The surface this nanobody covers is a stretch of β-strands, bordered by helices and loops, where hydrophobic side chains lie among polar and charged ones. It belongs to a pyridoxamine 5'-phosphate oxidase N-terminal domain-containing protein from Chloroflexota.

Target sequence: MAVFTPEQEEYVRARQVCVLGTGKRDGSPQLSMVTYLYDGMYLLISTTRASAKYANARHQPSVAVLVPDGRKQVVVYGTAEILEGKERDAAIIAIRAHQGDPLPADYDLERFGRRLDELRRIVIRVTPERAFSND

Starting nanobody: QVQLVESGGGLVQAGGSLRLSCAASGSIRKLAAMGWYRQAPGKQRELVAAIARDGSTWYGDFVKGRFTISRGNAKNTVYLQMNSLSVEDTAVYYCAALESDEDFGDREYWGQGTQVTVSS

This is the structural model for those sequences.
């Protein structure tokens, strides 16, 4: 069954900024503003290994994504996976293309991956499980 | 590369108001959002308020309508109007900016922080 209603899916696809909620080891939440891409199946969030959101999501994969628009919001609950290596690379390439800044067709993908390793980039991939709108 | 300059912090009595400002300069065209975090002594940094490029806003539950984030005319400045302050609002307030898709995903920029101290 679809997690999003058609209206919720349109809402999530149309936006780029959300608040990501992750659980710390002591059970308290940590909230941060991030950009995301909804690709039709997953919410993709690029960050670094140095971030609290990475450390928390690795330890506690149950996460929440709140997509605000004024008084409206859609909250998505789901499970996070950490993408590294080639999967990370592919996700970041997709995020760039979605935002209108695709890599050139002849770009050196091995150099791209090494650069991302140097920057300590990872992708948090969230599988949506439940969604709620306020109304 | 983005530089953030904060101002407006200080000492205020409980019940009072302050307005924080943060101006962004540099390569600001790809900023997706700006916002404010705070960190009290012995506590972890927490997100206070955020405003996205499209004008969407978010506030932490502890704000309870007391704070308002807004954007200046030039889109590179954000304000945090803080009303009805209490001693629990005492913290260093950090401006943050979120650059989308540059350098292969999100990059966060941080200001130096401005102290807000609320006395009883």
């Amino acid at each position: 069954m679809a997690v999003f209603t058609p209206e919720q899916e349109e809402y999530v696809r149309a936006r780029q900024v959300c608040v990501l909620g992750t659980g710390k080891r002591d059970g308290s939440p940590q909230l941060s503003m991030v950009t995301y891409l909804y690709d039709g199946m997953y919410l993709l969030i690029s960050t670094t290994r140095a971030s609290a959101k990475y450390a928390n999501a690795r330890h506690q994969p149950s996460v929440a994504v709140l997509v605000p628009d004024g008084r409206k919001q859609v909250v998505v609950y789901g499970t996070a996976e950490i993408l590294e290596g080639k999967e990370r690379d592919a996700a970041i390439i997709a995020i760039r293309a979605h935002q209108g800044d695709p890599l050139p067709a002849d770009y050196d993908l091995e150099r791209f991956g090494r650069r991302l390793d140097e920057l300590r980039r990872i992708v948090i991939r969230v599988t949506p499980e439940r969604a709620f709108s306020n109304d | 590369q983005v530089q953030l300059v904060e101002s407006g912090g200080g000492l205020v009595q409980a019940g009072g108001s302050l307005r924080l400002s943060c101006a962004a300069s540099g390569s600001i065209r790809k900023l997706a959002a700006m916002g404010w975090y705070r960190q009290a002594p012995g506590k972890q940094r927490e997100l206070v308020a955020a405003i996205a490029r499209d004008g969407s806003t978010w506030y932490g539950d502890f704000v309870k309508g007391r704070f308002t984030i807004s954007r200046g005319n030039a889109k590179n400045t954000v304000y945090l109007q803080m009303n009805s302050l209490s001693v629990e609002d005492t913290a260093v307030y950090y401006c943050a900016a979120l650059e989308s898709d540059e350098d292969f995903g999100d990059r966060e920029y941080w200001g130096q922080g401005t102290q807000v101290t609320v006395s009883s």

All structures and effects on binding here are computed, and none has been tested by experiment. Numbering is sequential along each chain, not by an antibody scheme. Mutations are always in the binder, and each variant is compared with its parent, the best design so far.

## Variant 1

A33 in CDR1 touches target V17, while binder D101 in CDR3 meets target R96 and Q99, near the target's own D101. What do A33I and D101Y do together?

Prediction: A large loss in expected affinity. No reliable pose emerges, so contacts cannot tell us which mutation is responsible.

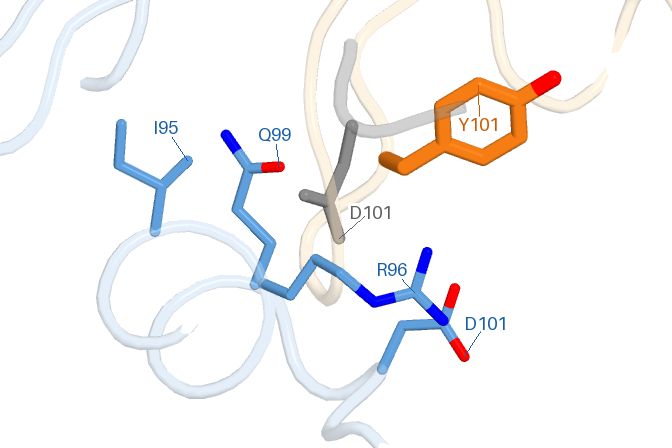
D101Y overlaid on the parent's pose near target I95, R96, Q99 and D101, with the old side chain gray, the new orange and the target blue. These views use one predicted model apiece and draw its polar contacts as dashes; some don't hold up in repeat predictions, and the text doesn't count them.

## Variant 2

L98 in CDR3 rests against target V34 and T35. How does L98N, similar in size but polar, fare?

Prediction: It is computed to be strongly unfavorable, with no dependable pose. An amide probably pays a price for shedding water where leucine packs readily.

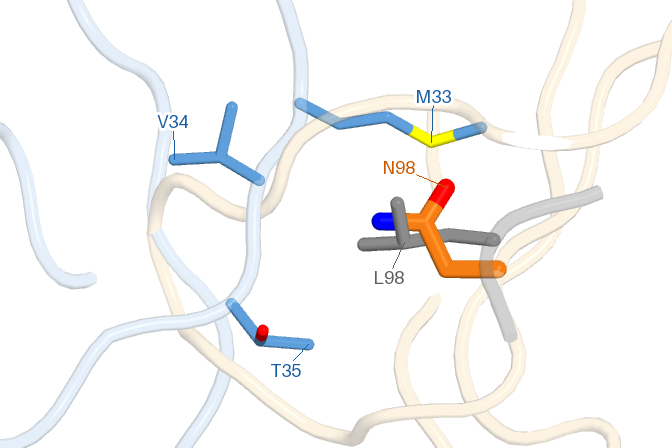
L98N overlaid on the parent's pose beside target M33, V34 and T35.

## Variant 3

A52 in CDR2 touches target V17. What happens when A52F adds a ring?

Prediction: It scores about level with the parent, which stays. The ring also reaches target C18 and P68, but binder A33, W58 and L98 lose contacts, perhaps offsetting that.

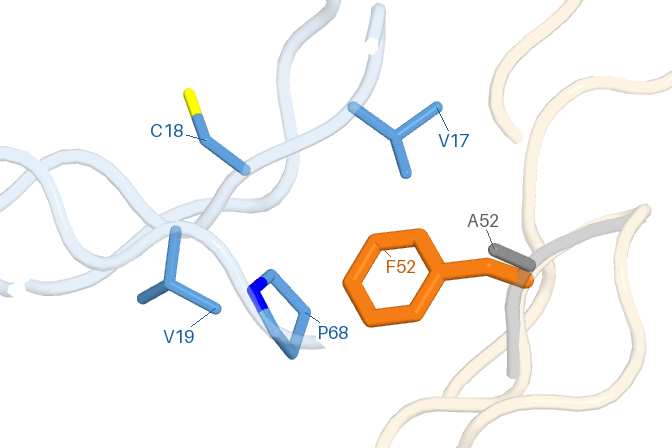
A52F with target V17, C18, V19 and P68.

## Variant 4

K30 in CDR1 forms a salt bridge with target D101, and F104 in CDR3 lies against target F112, R115, L116 and L119. What follows from K30R with F104V?

Prediction: The pair is expected to reduce affinity. Binder R30 finds no stable partner, and V104 trades helix packing for a backbone hydrogen bond to target R121. The missing salt bridge may contribute, though neither mutation is tested alone.

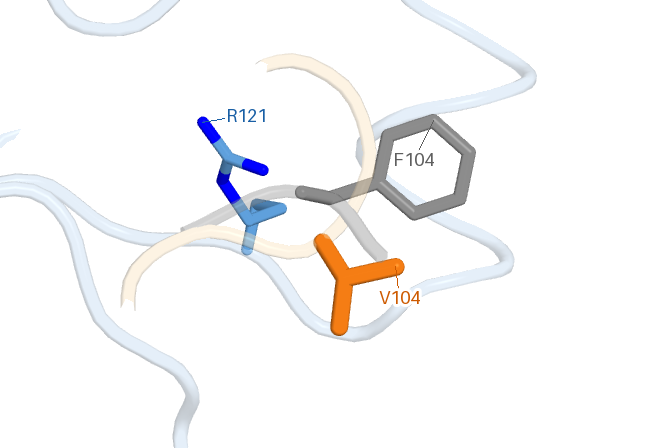
F104V near target R121, with the parent overlaid on the new pose.

## Variant 5

A96 in CDR3 only grazes target M33. How does the longer reach of A96Y play out?

Prediction: It scores far below the parent, and its placement is uncertain. There may be no room for a ring here.

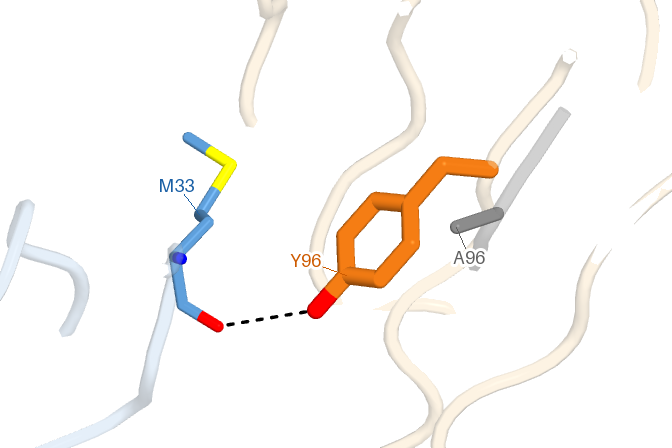
A96Y beside target M33.

## Variant 6

G35 in CDR1 brushes target M33, and S56 in CDR2 touches target D69. What should we expect from G35M with S56K?

Prediction: A large predicted loss, without a trustworthy pose. Lysine could in principle pair with the aspartate, while methionine may crowd the interface, but their effects cannot be separated.

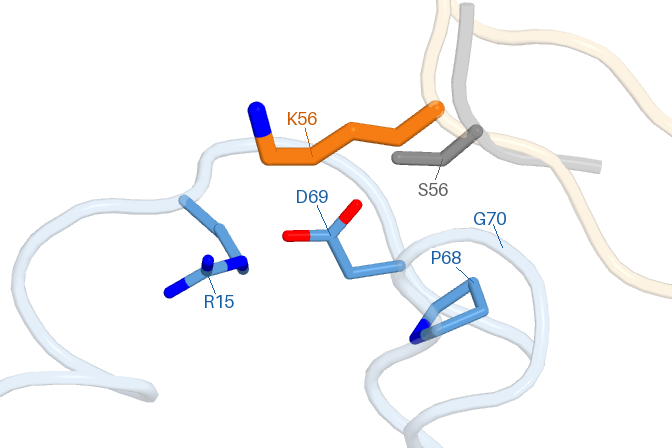
S56K with target R15, P68, D69 and G70.

## Variant 7

In CDR3, binder D101 contacts target R96 and Q99, while G105 skims target S46 and R121. Where do D101E and G105D lead?

Prediction: They are computed to be highly unfavorable. No clear pose explains why, though losing glycine's flexibility is one possibility.

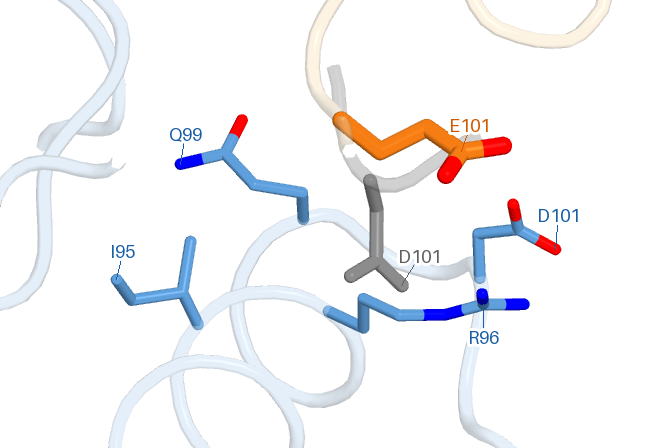
Binder D101E with target I95, R96, Q99 and D101.

## Variant 8

In CDR2, A52 touches target V17, and W58 covers target V19, L31, L66 and P68. D106 in CDR3 hydrogen-bonds to target T35 and R121. What comes of combining A52F, W58F and D106S?

Prediction: The combination is expected to enhance affinity and becomes the parent. F52 meets target V17 and P68, F58 keeps target V19, L31 and L66, and S106 hydrogen-bonds to the backbone of target S46. Framework Y37 and L47 gain packing against target M33. The two rings may share the hydrophobic patch well; since A52F alone is neutral, the gain seems to need at least one of its companions.

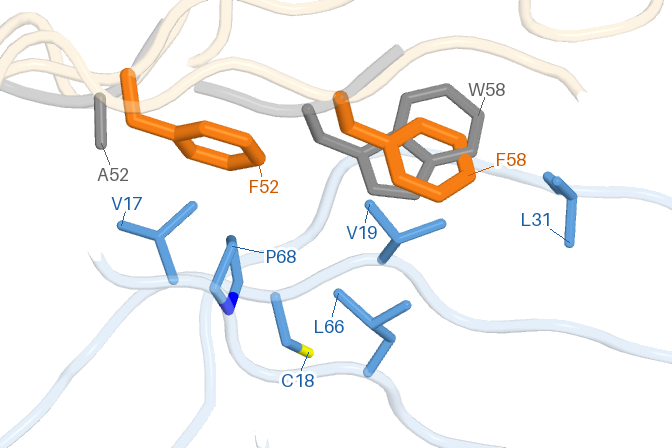
W58F and A52F with target V17, C18, V19, L31, L66 and P68.

## Variant 9

Binder G35 still makes only glancing contact with target M33. What does G35T do by itself?

Prediction: It scores far below the parent and has no convincing pose. Even a modest side chain may be too much at this position.

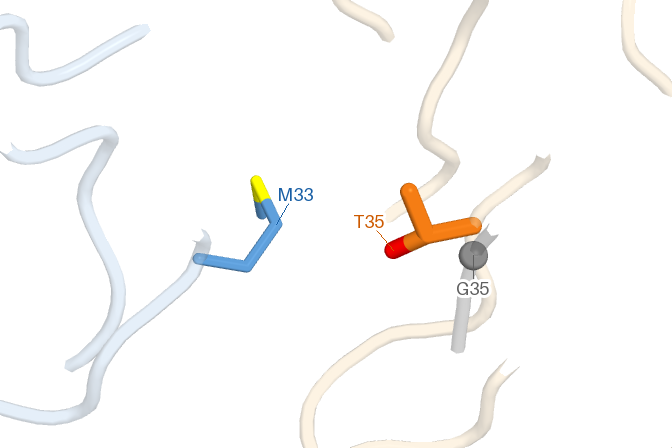
G35T beside target M33.

## Variant 10

Binder G35 borders target M33, S56 touches target D69 and G70, and S106 contacts target T35 and S46. How do G35R, S56G and S106R fare together?

Prediction: They are expected to reduce affinity sharply, and the pose is unresolved. Crowding at position 35 would fit the earlier variants, although either other mutation could contribute.

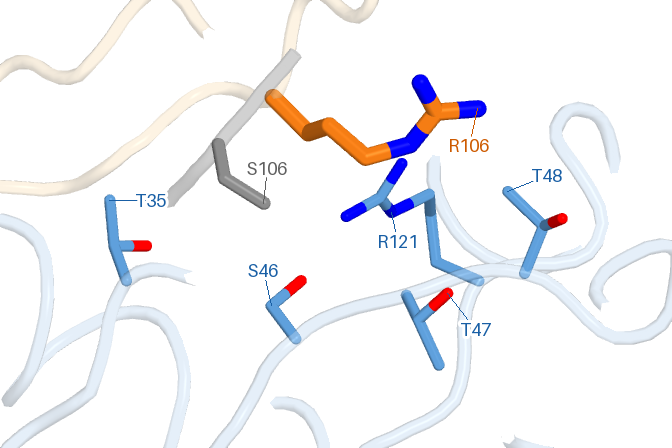
S106R overlaid on the parent's pose near target T35, S46, T47, T48 and R121.

## Variant 11

F58 in CDR2 sits on target V19, L31 and L66. What is the effect of the smaller, still hydrophobic F58V?

Prediction: A large predicted loss. Valine touches target V19 and P68 but misses L31 and L66, suggesting that spanning this patch takes the reach of phenylalanine or tryptophan.

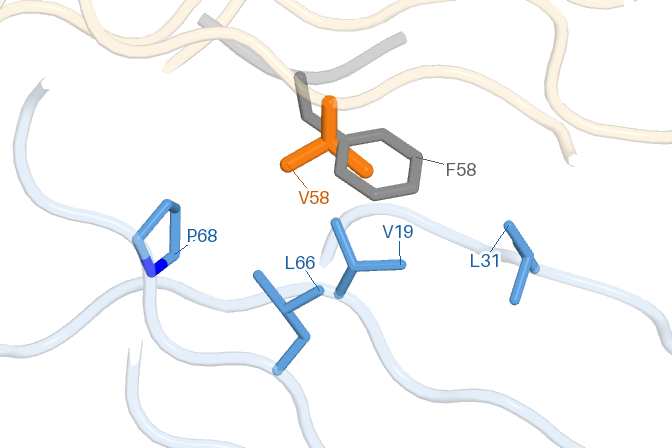
F58V with target V19, L31, L66 and P68.

## Variant 12

F104 in CDR3 now leans on target L116, L119 and R121, with backbone hydrogen bonds to target S46 and R121. What does the small, polar F104T bring?

Prediction: It is computed to be strongly favorable and is carried forward. Threonine keeps the bond to target S46 and the packing against R121, while binder S106 loses its contacts with target T35 and S46. These contacts do not explain the gain.

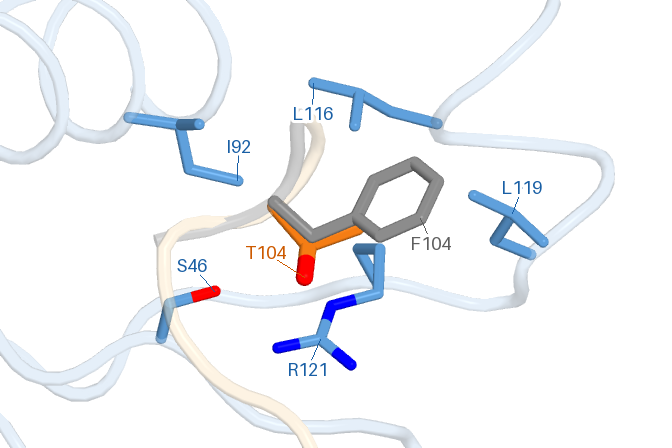
F104T with target S46, I92, L116, L119 and R121.

## Variant 13

E102 in CDR3 makes a backbone hydrogen bond to target R96 and lies against the like-charged target D101. What if E102G removes the side chain?

Prediction: Expected affinity is essentially unchanged, and the parent stays. The backbone bond survives and the like-charge contact goes, but so does binder K30's salt bridge, so the effects may cancel.

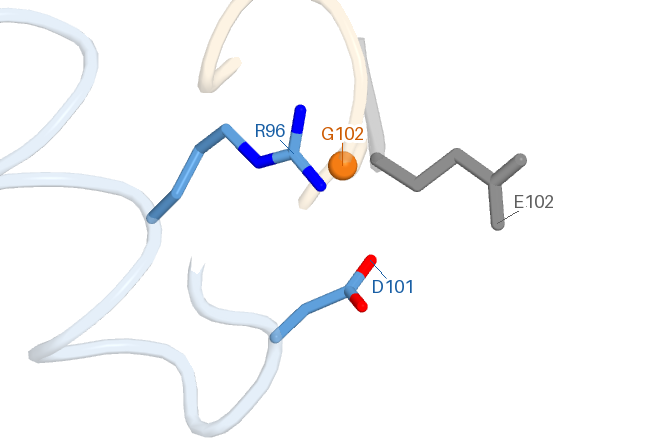
E102G with target R96 and D101.

## Variant 14

S56 in CDR2 touches target P68 and D69 and hydrogen-bonds to the backbone of target G70. S100 in CDR3 touches target Q99. How does S56T with S100K compare?

Prediction: A predicted gain, making this the new parent. T56 retains the hydrogen bond and adds packing against target G70, while K100 keeps target Q99 and hydrogen-bonds to target Q16. The extra methyl, lysine's length, or both may help.

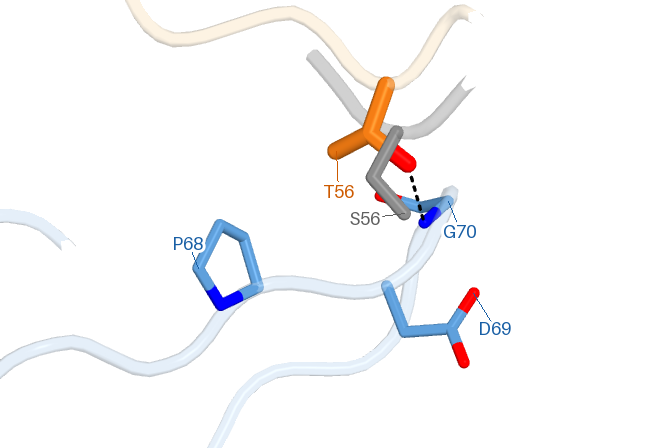
S56T with target P68, D69 and G70.

## Variant 15

Binder K100 engages target Q16 and Q99, while its neighbor D101 hardly reaches target Q99. What happens when K100Q and D101L remove both charges?

Prediction: The variant scores below the parent. Q100 still bonds to target Q16, and L101 adds no contact. Binder K30 loses its salt bridge, and L47 and A50 leave target M33, so the cost may be indirect.

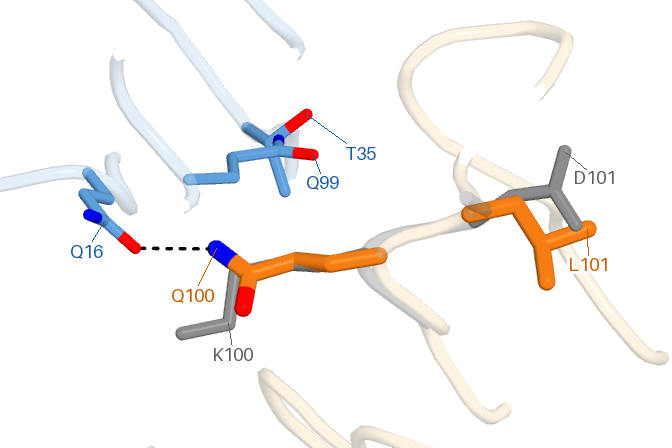
K100Q and D101L with target Q16, T35 and Q99.

## Variant 16

Binder T56 lies along target P68 to G70, E99 lightly touches target T35, and S106 contacts target S46 and R121. What results from T56S, E99A and S106D?

Prediction: The set is computed to be unfavorable. D106 hydrogen-bonds to target T35, but S56 keeps only target D69, and A99 has no lasting contact. Losing the bond to target G70 and binder K30's salt bridge may outweigh the additions.

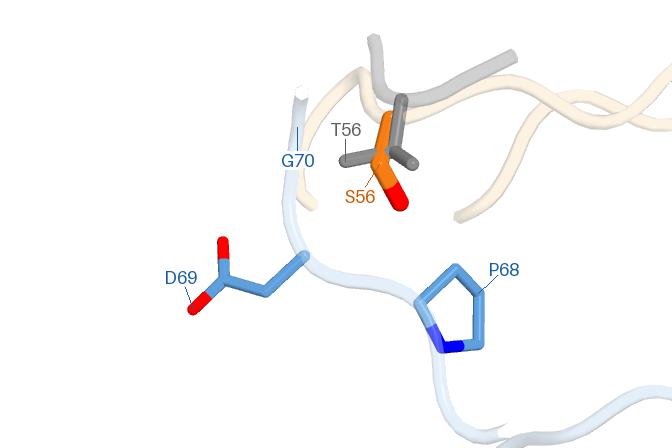
T56S with target P68, D69 and G70.

## Variant 17

G105 in CDR3 hydrogen-bonds through its backbone to target T35 and Q99. What difference does G105S make?

Prediction: It is expected to reduce affinity greatly. Serine merely grazes target R121, both backbone bonds vanish, and binder R29 and K30 lose their salt bridges to target D101. The loop probably needs a conformation that glycine adopts most easily.

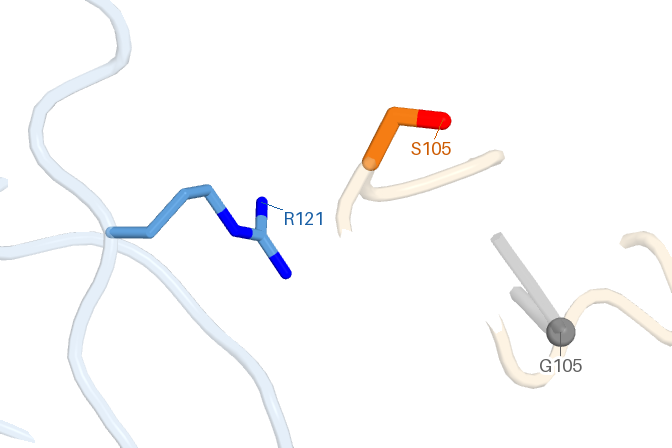
G105S near target R121, with the parent overlaid on the new pose.

## What this target wants

The best design is variant 14, which carries A52F, S56T, W58F, S100K, F104T and D106S. It scores far above the start, and its interface is modelled with confidence.

Final sequence: QVQLVESGGGLVQAGGSLRLSCAASGSIRKLAAMGWYRQAPGKQRELVAAIFRDGTTFYGDFVKGRFTISRGNAKNTVYLQMNSLSVEDTAVYYCAALEKDEDTGSREYWGQGTQVTVSS

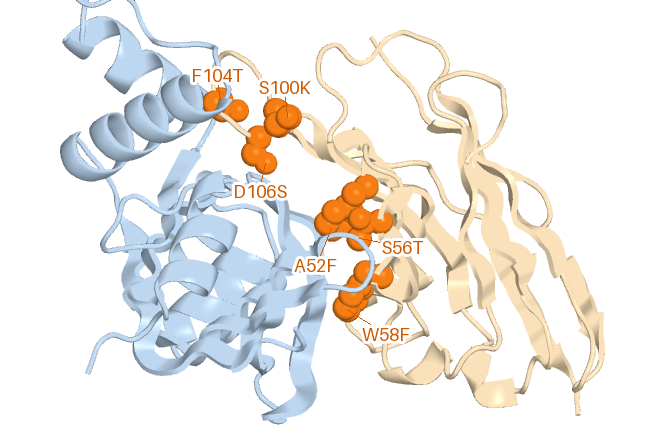
The final complex, with the target pale blue, the binder pale orange and side chains that differ from the start as orange spheres.

Over the target's strands, the predictions favor hydrophobic cover: an aromatic ring at binder position 58 for target V19, L31 and L66, leucine at 98 for target M33 to T35, and framework Y37 and L47 around target M33. Binder F52 extends that cover, though it brings no predicted gain alone.

Around the edges they favor polar partners. Binder R29 and K30 pair with target D101, binder D103 with target R115, and binder E108 with target K53. Binder T56 and K100, favorable as a pair, hydrogen-bond to target G70 and Q16. In CDR3, threonine is preferred to phenylalanine at 104, beside a glycine at 105 that bonds through its backbone.

The predictions argue against replacing binder G35 or G105, putting a bulky ring at 96, a polar amide at 98 or a short side chain at 58. A small residue with little contact is not necessarily a space waiting to be filled.